Substitutions in a minibinder against DsbA

The target was the thiol:disulfide interchange protein DsbA.

Target sequence: MKKLLSTLLLSLGLAAGLAQASPAAPASGKDFEVMKSPQPVSAPAGKVEVIEFFWYGCPHCYEFEPTIEAWVKKQGNNIDFKRVPVAFRDDFLPHSKLFYAVSALGISEKVTPAIFNAIHKQKNYLLTPQAQADFLATQGVDKKKFMDAYNSFSVQGEVNQSAKLLKDYAIDGVPTVVVQGKYKTGPAYTNSIPGTAQVLDFLVKQVQDKKL

Starting binder sequence: MNRPPDRPVFLVRTGDGKRFYIFFVALPSDDEDEMADFSQMLIDMFGEDNVLRVPASEVARYAQ

Predicted starting complex, target first:
Amino acid sequence: MKKLLSTLLLSLGLAAGLAQASPAAPASGKDFEVMKSPQPVSAPAGKVEVIEFFWYGCPHCYEFEPTIEAWVKKQGNNIDFKRVPVAFRDDFLPHSKLFYAVSALGISEKVTPAIFNAIHKQKNYLLTPQAQADFLATQGVDKKKFMDAYNSFSVQGEVNQSAKLLKDYAIDGVPTVVVQGKYKTGPAYTNSIPGTAQVLDFLVKQVQDKKL
Amino acid sequence: MNRPPDRPVFLVRTGDGKRFYIFFVALPSDDEDEMADFSQMLIDMFGEDNVLRVPASEVARYAQ
């Protein structure tokens, strides 16, 4: 009887351990943070706003990309998902321009895995618009169309706005996911990429149910 | 807000040279080869003088 109870507790502990990756009871101040200065939400009525702040050069953003992409697809119409590139320094600006240029061409989702792979596996850091255009040509993207988008006033305007968002949201690391302009989370909060998706499920559900 | 203690944190100096942003907090699953590769990437991008690797417990000295 005591051996069966010990074995059962170990089995329950393993199951609870998987569930403890963040889904059972995500804690404010641990698995997510409540922002001191909540930001305006621009999502359509009935959708929860979810913003990922990221940088193509961040290793955790690279590792998180398949998880957040799958999670966004699973959420579907429940959320209004946006990405905001982070440039803590002007040296990051080529990556922010890259993001908005491929977004303007309507191909960001298609090329994002290849961009991350180039930087992290191929050590092609994509730090100039020419290096970016050359790389994207291998992905079937017309160089002139890319360069025109990259140099457009609309991409520059989005880069300028992203710098304002970084400051207003008080983003101090990436990847950071903000739910409903109020709740920050990410791998650094949860210590787990799969656990971050579970915390995001919790936060979206709580906002939908008006419990947050 | 407090980060988990004693994991490596990478700080990148701001353009005005006066502050650091917390750029990266290592996860428990990160290995030393990944951290070394990332450190070199940051140095290549920003310059050695603008990149710090510190324990999480030391971040408060820089995050102001």

All structures and binding effects described here were inferred by computation, and none was measured.

Asp44→Leu + Met45→Leu, in the binder's helix, was predicted to destabilize the complex relative to the starting design, which remained the baseline. Met45 had rested against the target's Trp55 and Leu127, while Asp44 grazed its Tyr125. The variant could not be placed reliably on DsbA, so its contacts offered no explanation.

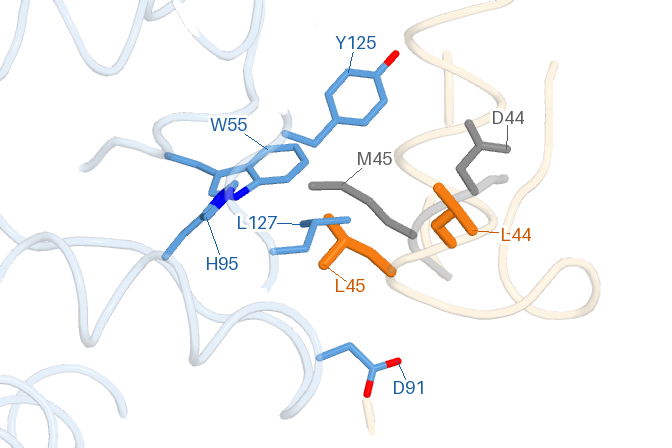
Asp44→Leu + Met45→Leu near target Trp55, Tyr125 and Leu127, with old side chains in gray, new ones in orange and target residues in blue. The close-ups each come from a single predicted structure, whose polar contacts are dashed; the description keeps to bonds found in a majority of the models.

Gly15→Asp + Tyr21→Lys was predicted to improve binding greatly and became the baseline. Gly15, in a loop, had only brushed target Arg89, whereas Asp15 lay against Arg89 and Asp90 and hydrogen-bonded to the latter's backbone. On the binder's second strand, Lys21 kept the tyrosine's contact with target Phe88. The new loop contacts may have outweighed repulsion between the aspartates, although neither substitution was tested alone.

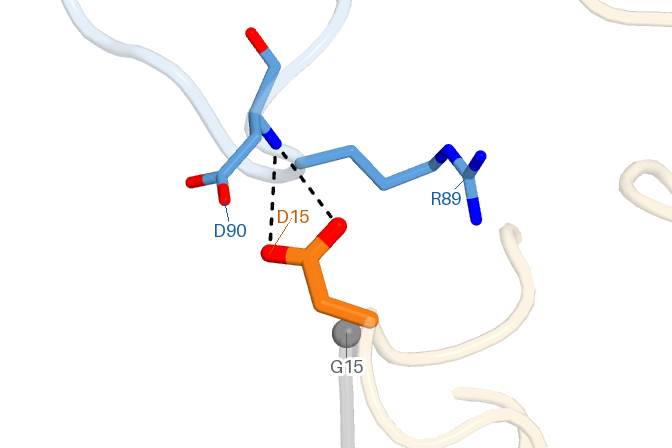
Gly15→Asp beside target Arg89 and Asp90.

The calculation favored Phe23→Val + Phe46→Val, and both were carried forward. On the second strand, Val23 still met target Phe88 but no longer reached Trp55. In the helix, Val46 kept target Asp91 and exchanged Trp55 and Phe92 for Arg89. The binder's Met41 and Met45 picked up Trp55 and Phe92, respectively, and its Asp15 formed a salt bridge with Arg89. Smaller side chains may have let their neighbors settle closer to the target.

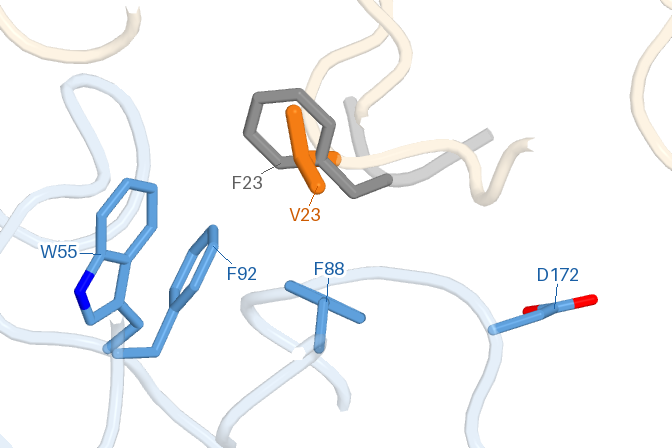
Phe23→Val among target Trp55, Phe88, Phe92 and Asp172.

Phe38→Trp, in the helix, was predicted to stabilize the complex and joined the baseline. Phenylalanine had touched target Trp55 and Pro59, while the larger indole covered Pro59 and His60. Binder Val23 gained contact with Trp55 and a backbone hydrogen bond to target Val174, and binder Ile22 reached target Asp172. Better seating of this strand plausibly helped offset the losses, which included the Asp15 salt bridge.

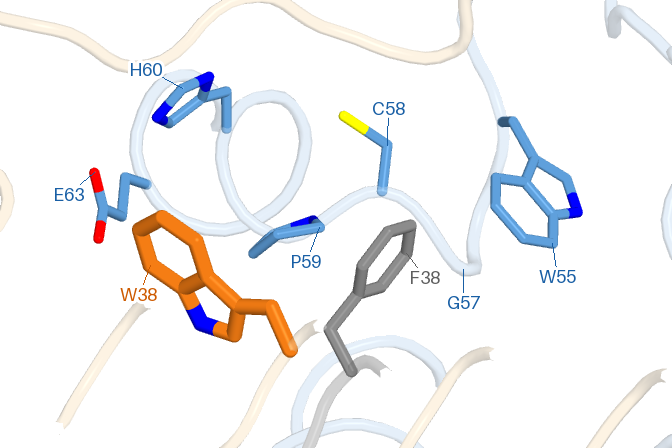
Phe38→Trp with target Trp55, Pro59 and His60.

Phe24→Ser + Val25→Asn, on the second strand, was predicted to impair binding and was dropped. Phe24 had spanned target Cys58, Pro59 and His60. Serine kept Pro59 and hydrogen-bonded to His60 but lost Cys58, while Asn25 preserved valine's contacts. The backbone bond from binder Val23 to target Val174 also disappeared, though binder Ile22 formed one with target Asp172. The new polar contacts apparently could not replace a broad nonpolar face.

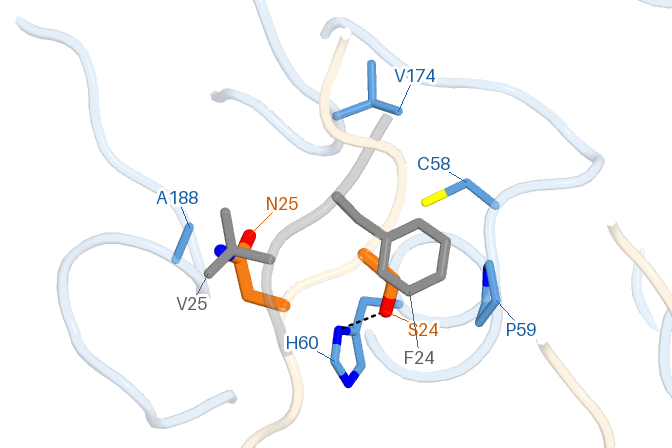
Phe24→Ser + Val25→Asn near target Cys58, Pro59, His60 and Ala188.

Leu27→Lys + Asp30→Thr was strongly disfavored by the calculation and was set aside. In this binder loop, Leu27 had nestled against target His60, Pro187 and Asn191, and Asp30 had hydrogen-bonded to His60. Lys27 retained only His60 of these and added a salt bridge to target Glu63, while Thr30 made no lasting contact. Better charge matching near Glu63 seemed a poor trade for the lost packing and hydrogen bond.

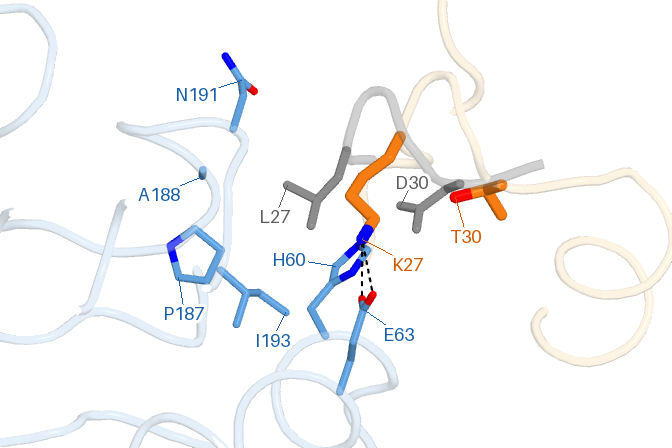
Leu27→Lys + Asp30→Thr with target His60, Glu63, Pro187 and Asn191.

Val25→Leu was predicted to be harmless but no help, so the baseline kept valine. Both residues touched target Ala188 and hydrogen-bonded through their backbone to target His60. The longer side chain found no additional partner.

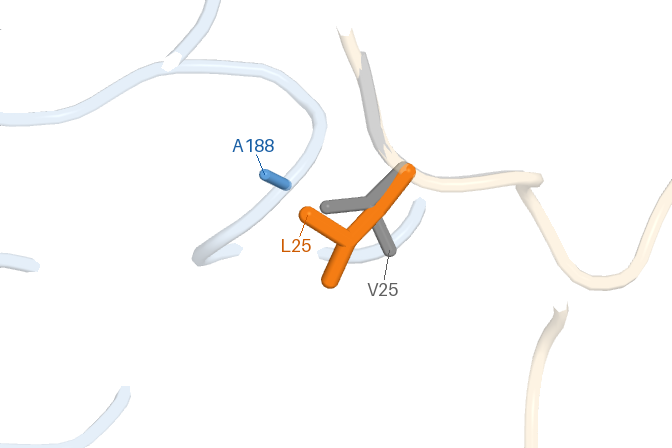
Val25→Leu next to target Ala188.

Arg13→Gln + Pro28→His left predicted binding about the same and was not adopted. On the first strand, Gln13 preserved the hydrogen bond to target Arg89, which used the binder's backbone and so needed no arginine side chain. In the loop, His28 gave up proline's contact with target Asn191 and only skimmed Glu63. Target His60 lost its hydrogen bond to binder Asp30 but gained one to the backbone of binder Leu27, perhaps in compensation.

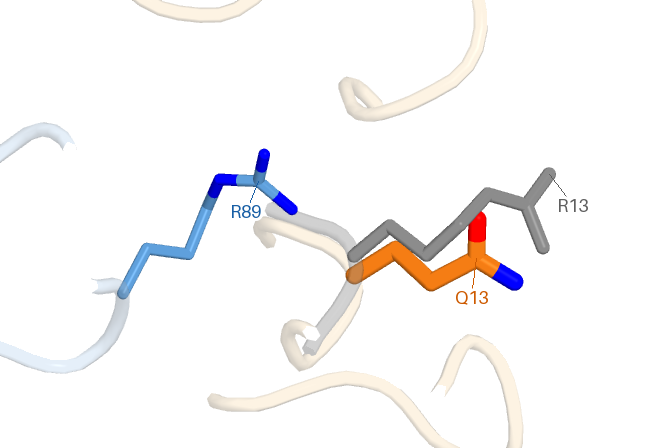
Arg13→Gln beside target Arg89.

The calculation was indifferent to Lys21→Ser, and lysine stayed. Serine still touched target Phe88, as tyrosine and lysine had, suggesting that this strand position needed neither length nor positive charge.

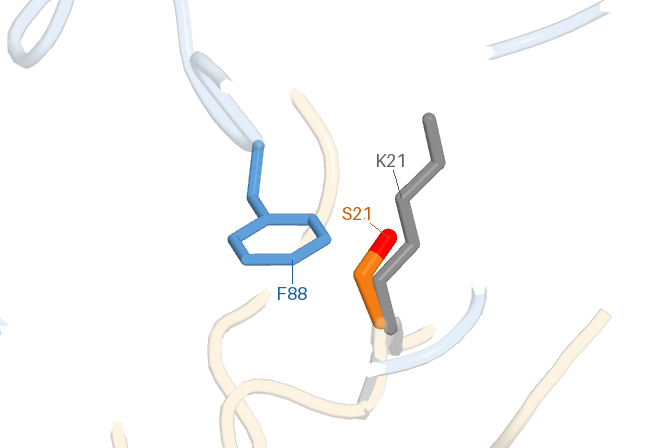
Lys21→Ser next to target Phe88.

Arg7→Asn was predicted to be neutral and was not retained. Arg7, in the binder's N-terminal loop, had hydrogen-bonded to target Asn191, which the shorter asparagine hardly reached. That bond probably contributed little, as is common where water competes for polar groups.

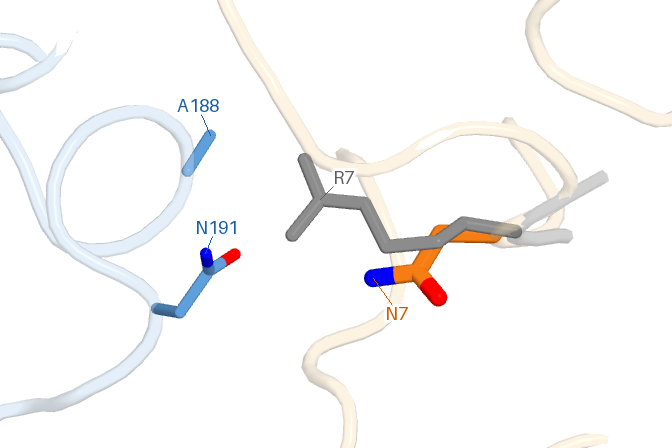
Arg7→Asn near target Ala188 and Asn191.

Arg3→Leu + Trp38→Arg was predicted to be harmful, leaving the baseline unchanged. Binder position 3 made only glancing contacts before and after. Arg38 held on to target Pro59 but lost His60, and binder Val23 and Phe24 lost their respective links to target Val174 and Cys58. A flexible, charged side chain may have been a poor replacement for the flat indole, though its effect was not isolated.

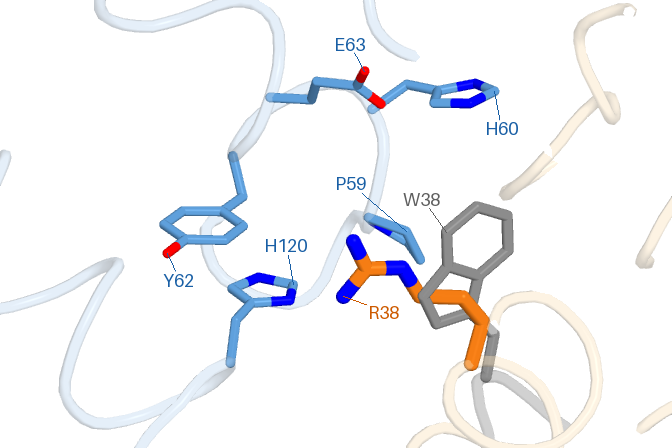
Trp38→Arg with target Pro59, His60 and Glu63.

Val12→Arg + Trp38→Phe was predicted to destabilize the complex severely and was discarded. Val12, on the first strand, had sat against target Arg89 and Phe92, and Trp38 against Pro59 and His60. No dependable bound arrangement emerged for the variant. Since earlier baselines had accommodated Phe38, a bulky positive residue beside target Arg89 was the likelier main cause, possibly compounded by loss of the indole.

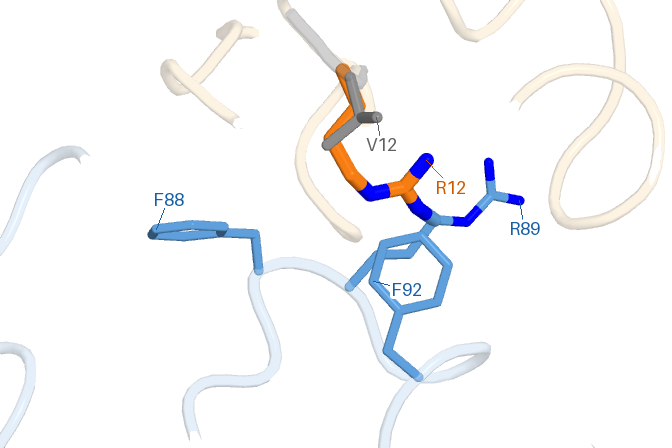
Val12→Arg near target Phe88, Arg89 and Phe92.

The calculation disfavored Arg3→Leu + Trp38→Tyr, so the baseline stood. Leu3 only brushed target Ala188, and Tyr38 reached target Pro59 but not His60. The second-strand contacts that had arrived with tryptophan disappeared, including the backbone bond between binder Val23 and target Val174, which may account for the decline.

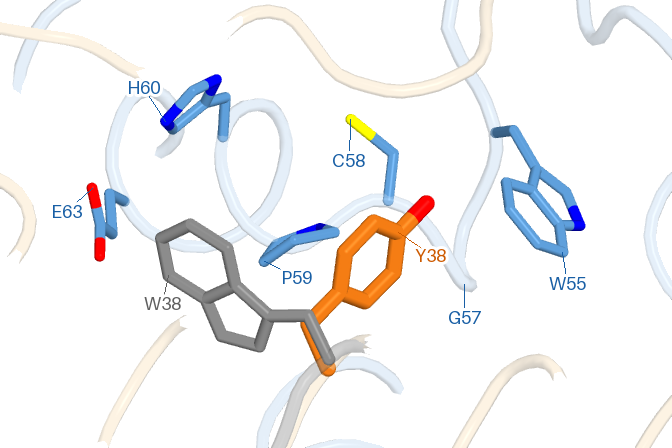
Trp38→Tyr among target Trp55, Pro59, His60 and Glu63.

Arg3→Leu + Asp31→Thr was predicted to be helpful and became the baseline. Leu3 again grazed target Ala188, and loop position 31 had no persistent target contact with either side chain. Binder Met1 gained a backbone hydrogen bond to target Glu33, while binder Phe24 and Leu27 lost touch with target His60 and Asn191, respectively. These shifts did not clearly explain the gain, and neither substitution could be credited alone.

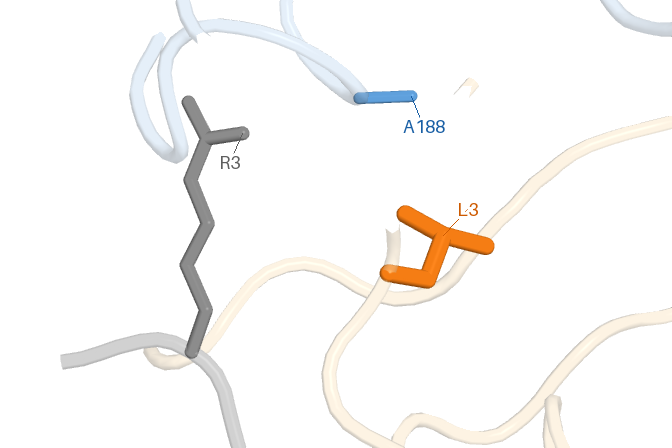
Arg3→Leu near target Ala188, with the old binder superimposed on the new pose.

Val25→Ala + Trp38→Tyr made little difference to predicted binding and was not carried forward. Ala25 lost target Ala188 but kept its backbone bond to target His60. Tyr38 again covered only target Pro59, but here binder Phe24 regained His60 and the bond to target Val174 survived. The cost of tyrosine may therefore have depended on whether the second strand stayed seated.

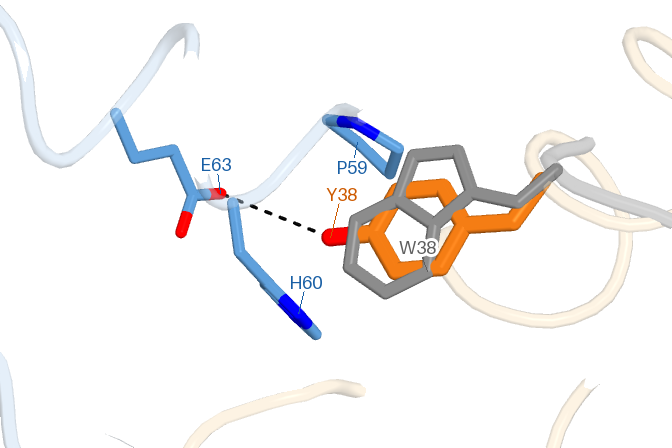
Trp38→Tyr beside target Pro59, His60 and Glu63.

Asn2→Asp was predicted neither to improve nor to impair binding, and asparagine stayed. Both residues made only marginal contact with target Gly29. Binder Met1 lost its bond to target Glu33 while binder Leu27 recovered target Asn191, so that terminal bond appeared dispensable.

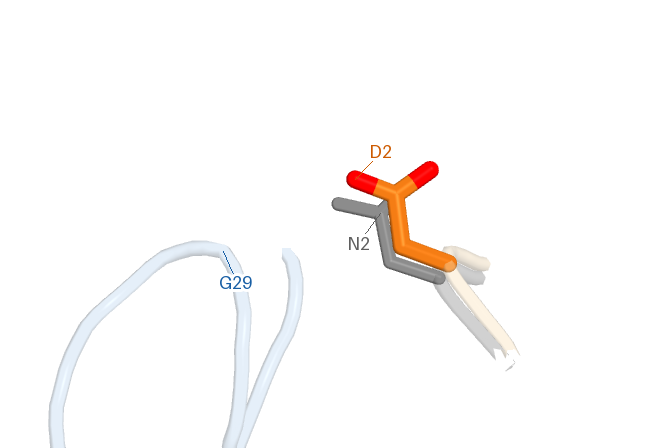
Asn2→Asp next to target Gly29.

The best design overall carried Arg3→Leu + Gly15→Asp + Tyr21→Lys + Phe23→Val + Asp31→Thr + Phe38→Trp + Phe46→Val. The calculation favored it by a wide margin over the start, and its interface was modelled with confidence.

Final binder sequence: MNLPPDRPVFLVRTDDGKRFKIVFVALPSDTEDEMADWSQMLIDMVGEDNVLRVPASEVARYAQ

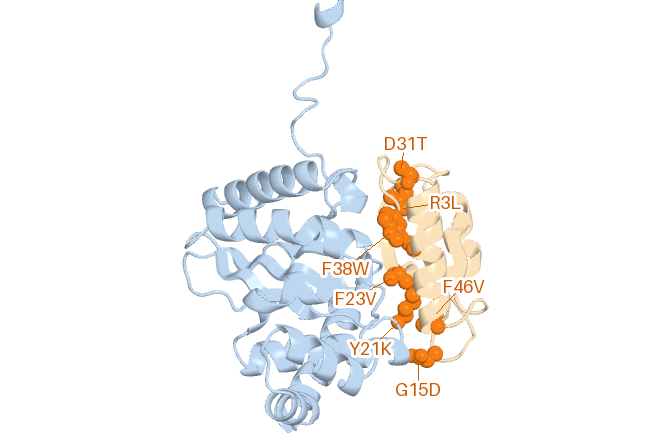
The whole final complex, with DsbA in pale blue, the binder in pale orange and side chains that differ from the start as orange spheres.

Taken together, the predictions favored a binder that covered the target's Cys58, Pro59 and His60 with broad nonpolar side chains, supplied by Phe24, Leu27 and Trp38. They also favored a second strand held by backbone hydrogen bonds from Val23 and Val25 to target Val174 and His60. Around the target's aromatic Trp55, Phe88 and Phe92, a pair of valines at binder positions 23 and 46 was preferred to phenylalanines, with flexible Met45 alongside. Near target Arg89 and Asp90, the preferred binder had a small hydrophobic residue at position 12 and a hydrogen-bond acceptor, aspartate, at 15. Leu3 and Thr31 were favored together for no clear structural reason, and binder positions 2, 7, 13, 21, 25 and 28 tolerated some change.

The calculations argued against arginine at binder positions 12 or 38, polar replacements at 24 and 25 together, leucines at 44 and 45 together, and trading the contacts of Leu27 and Asp30 for a salt bridge. Each of these cautions came from paired substitutions, so the share of any one residue remained an inference.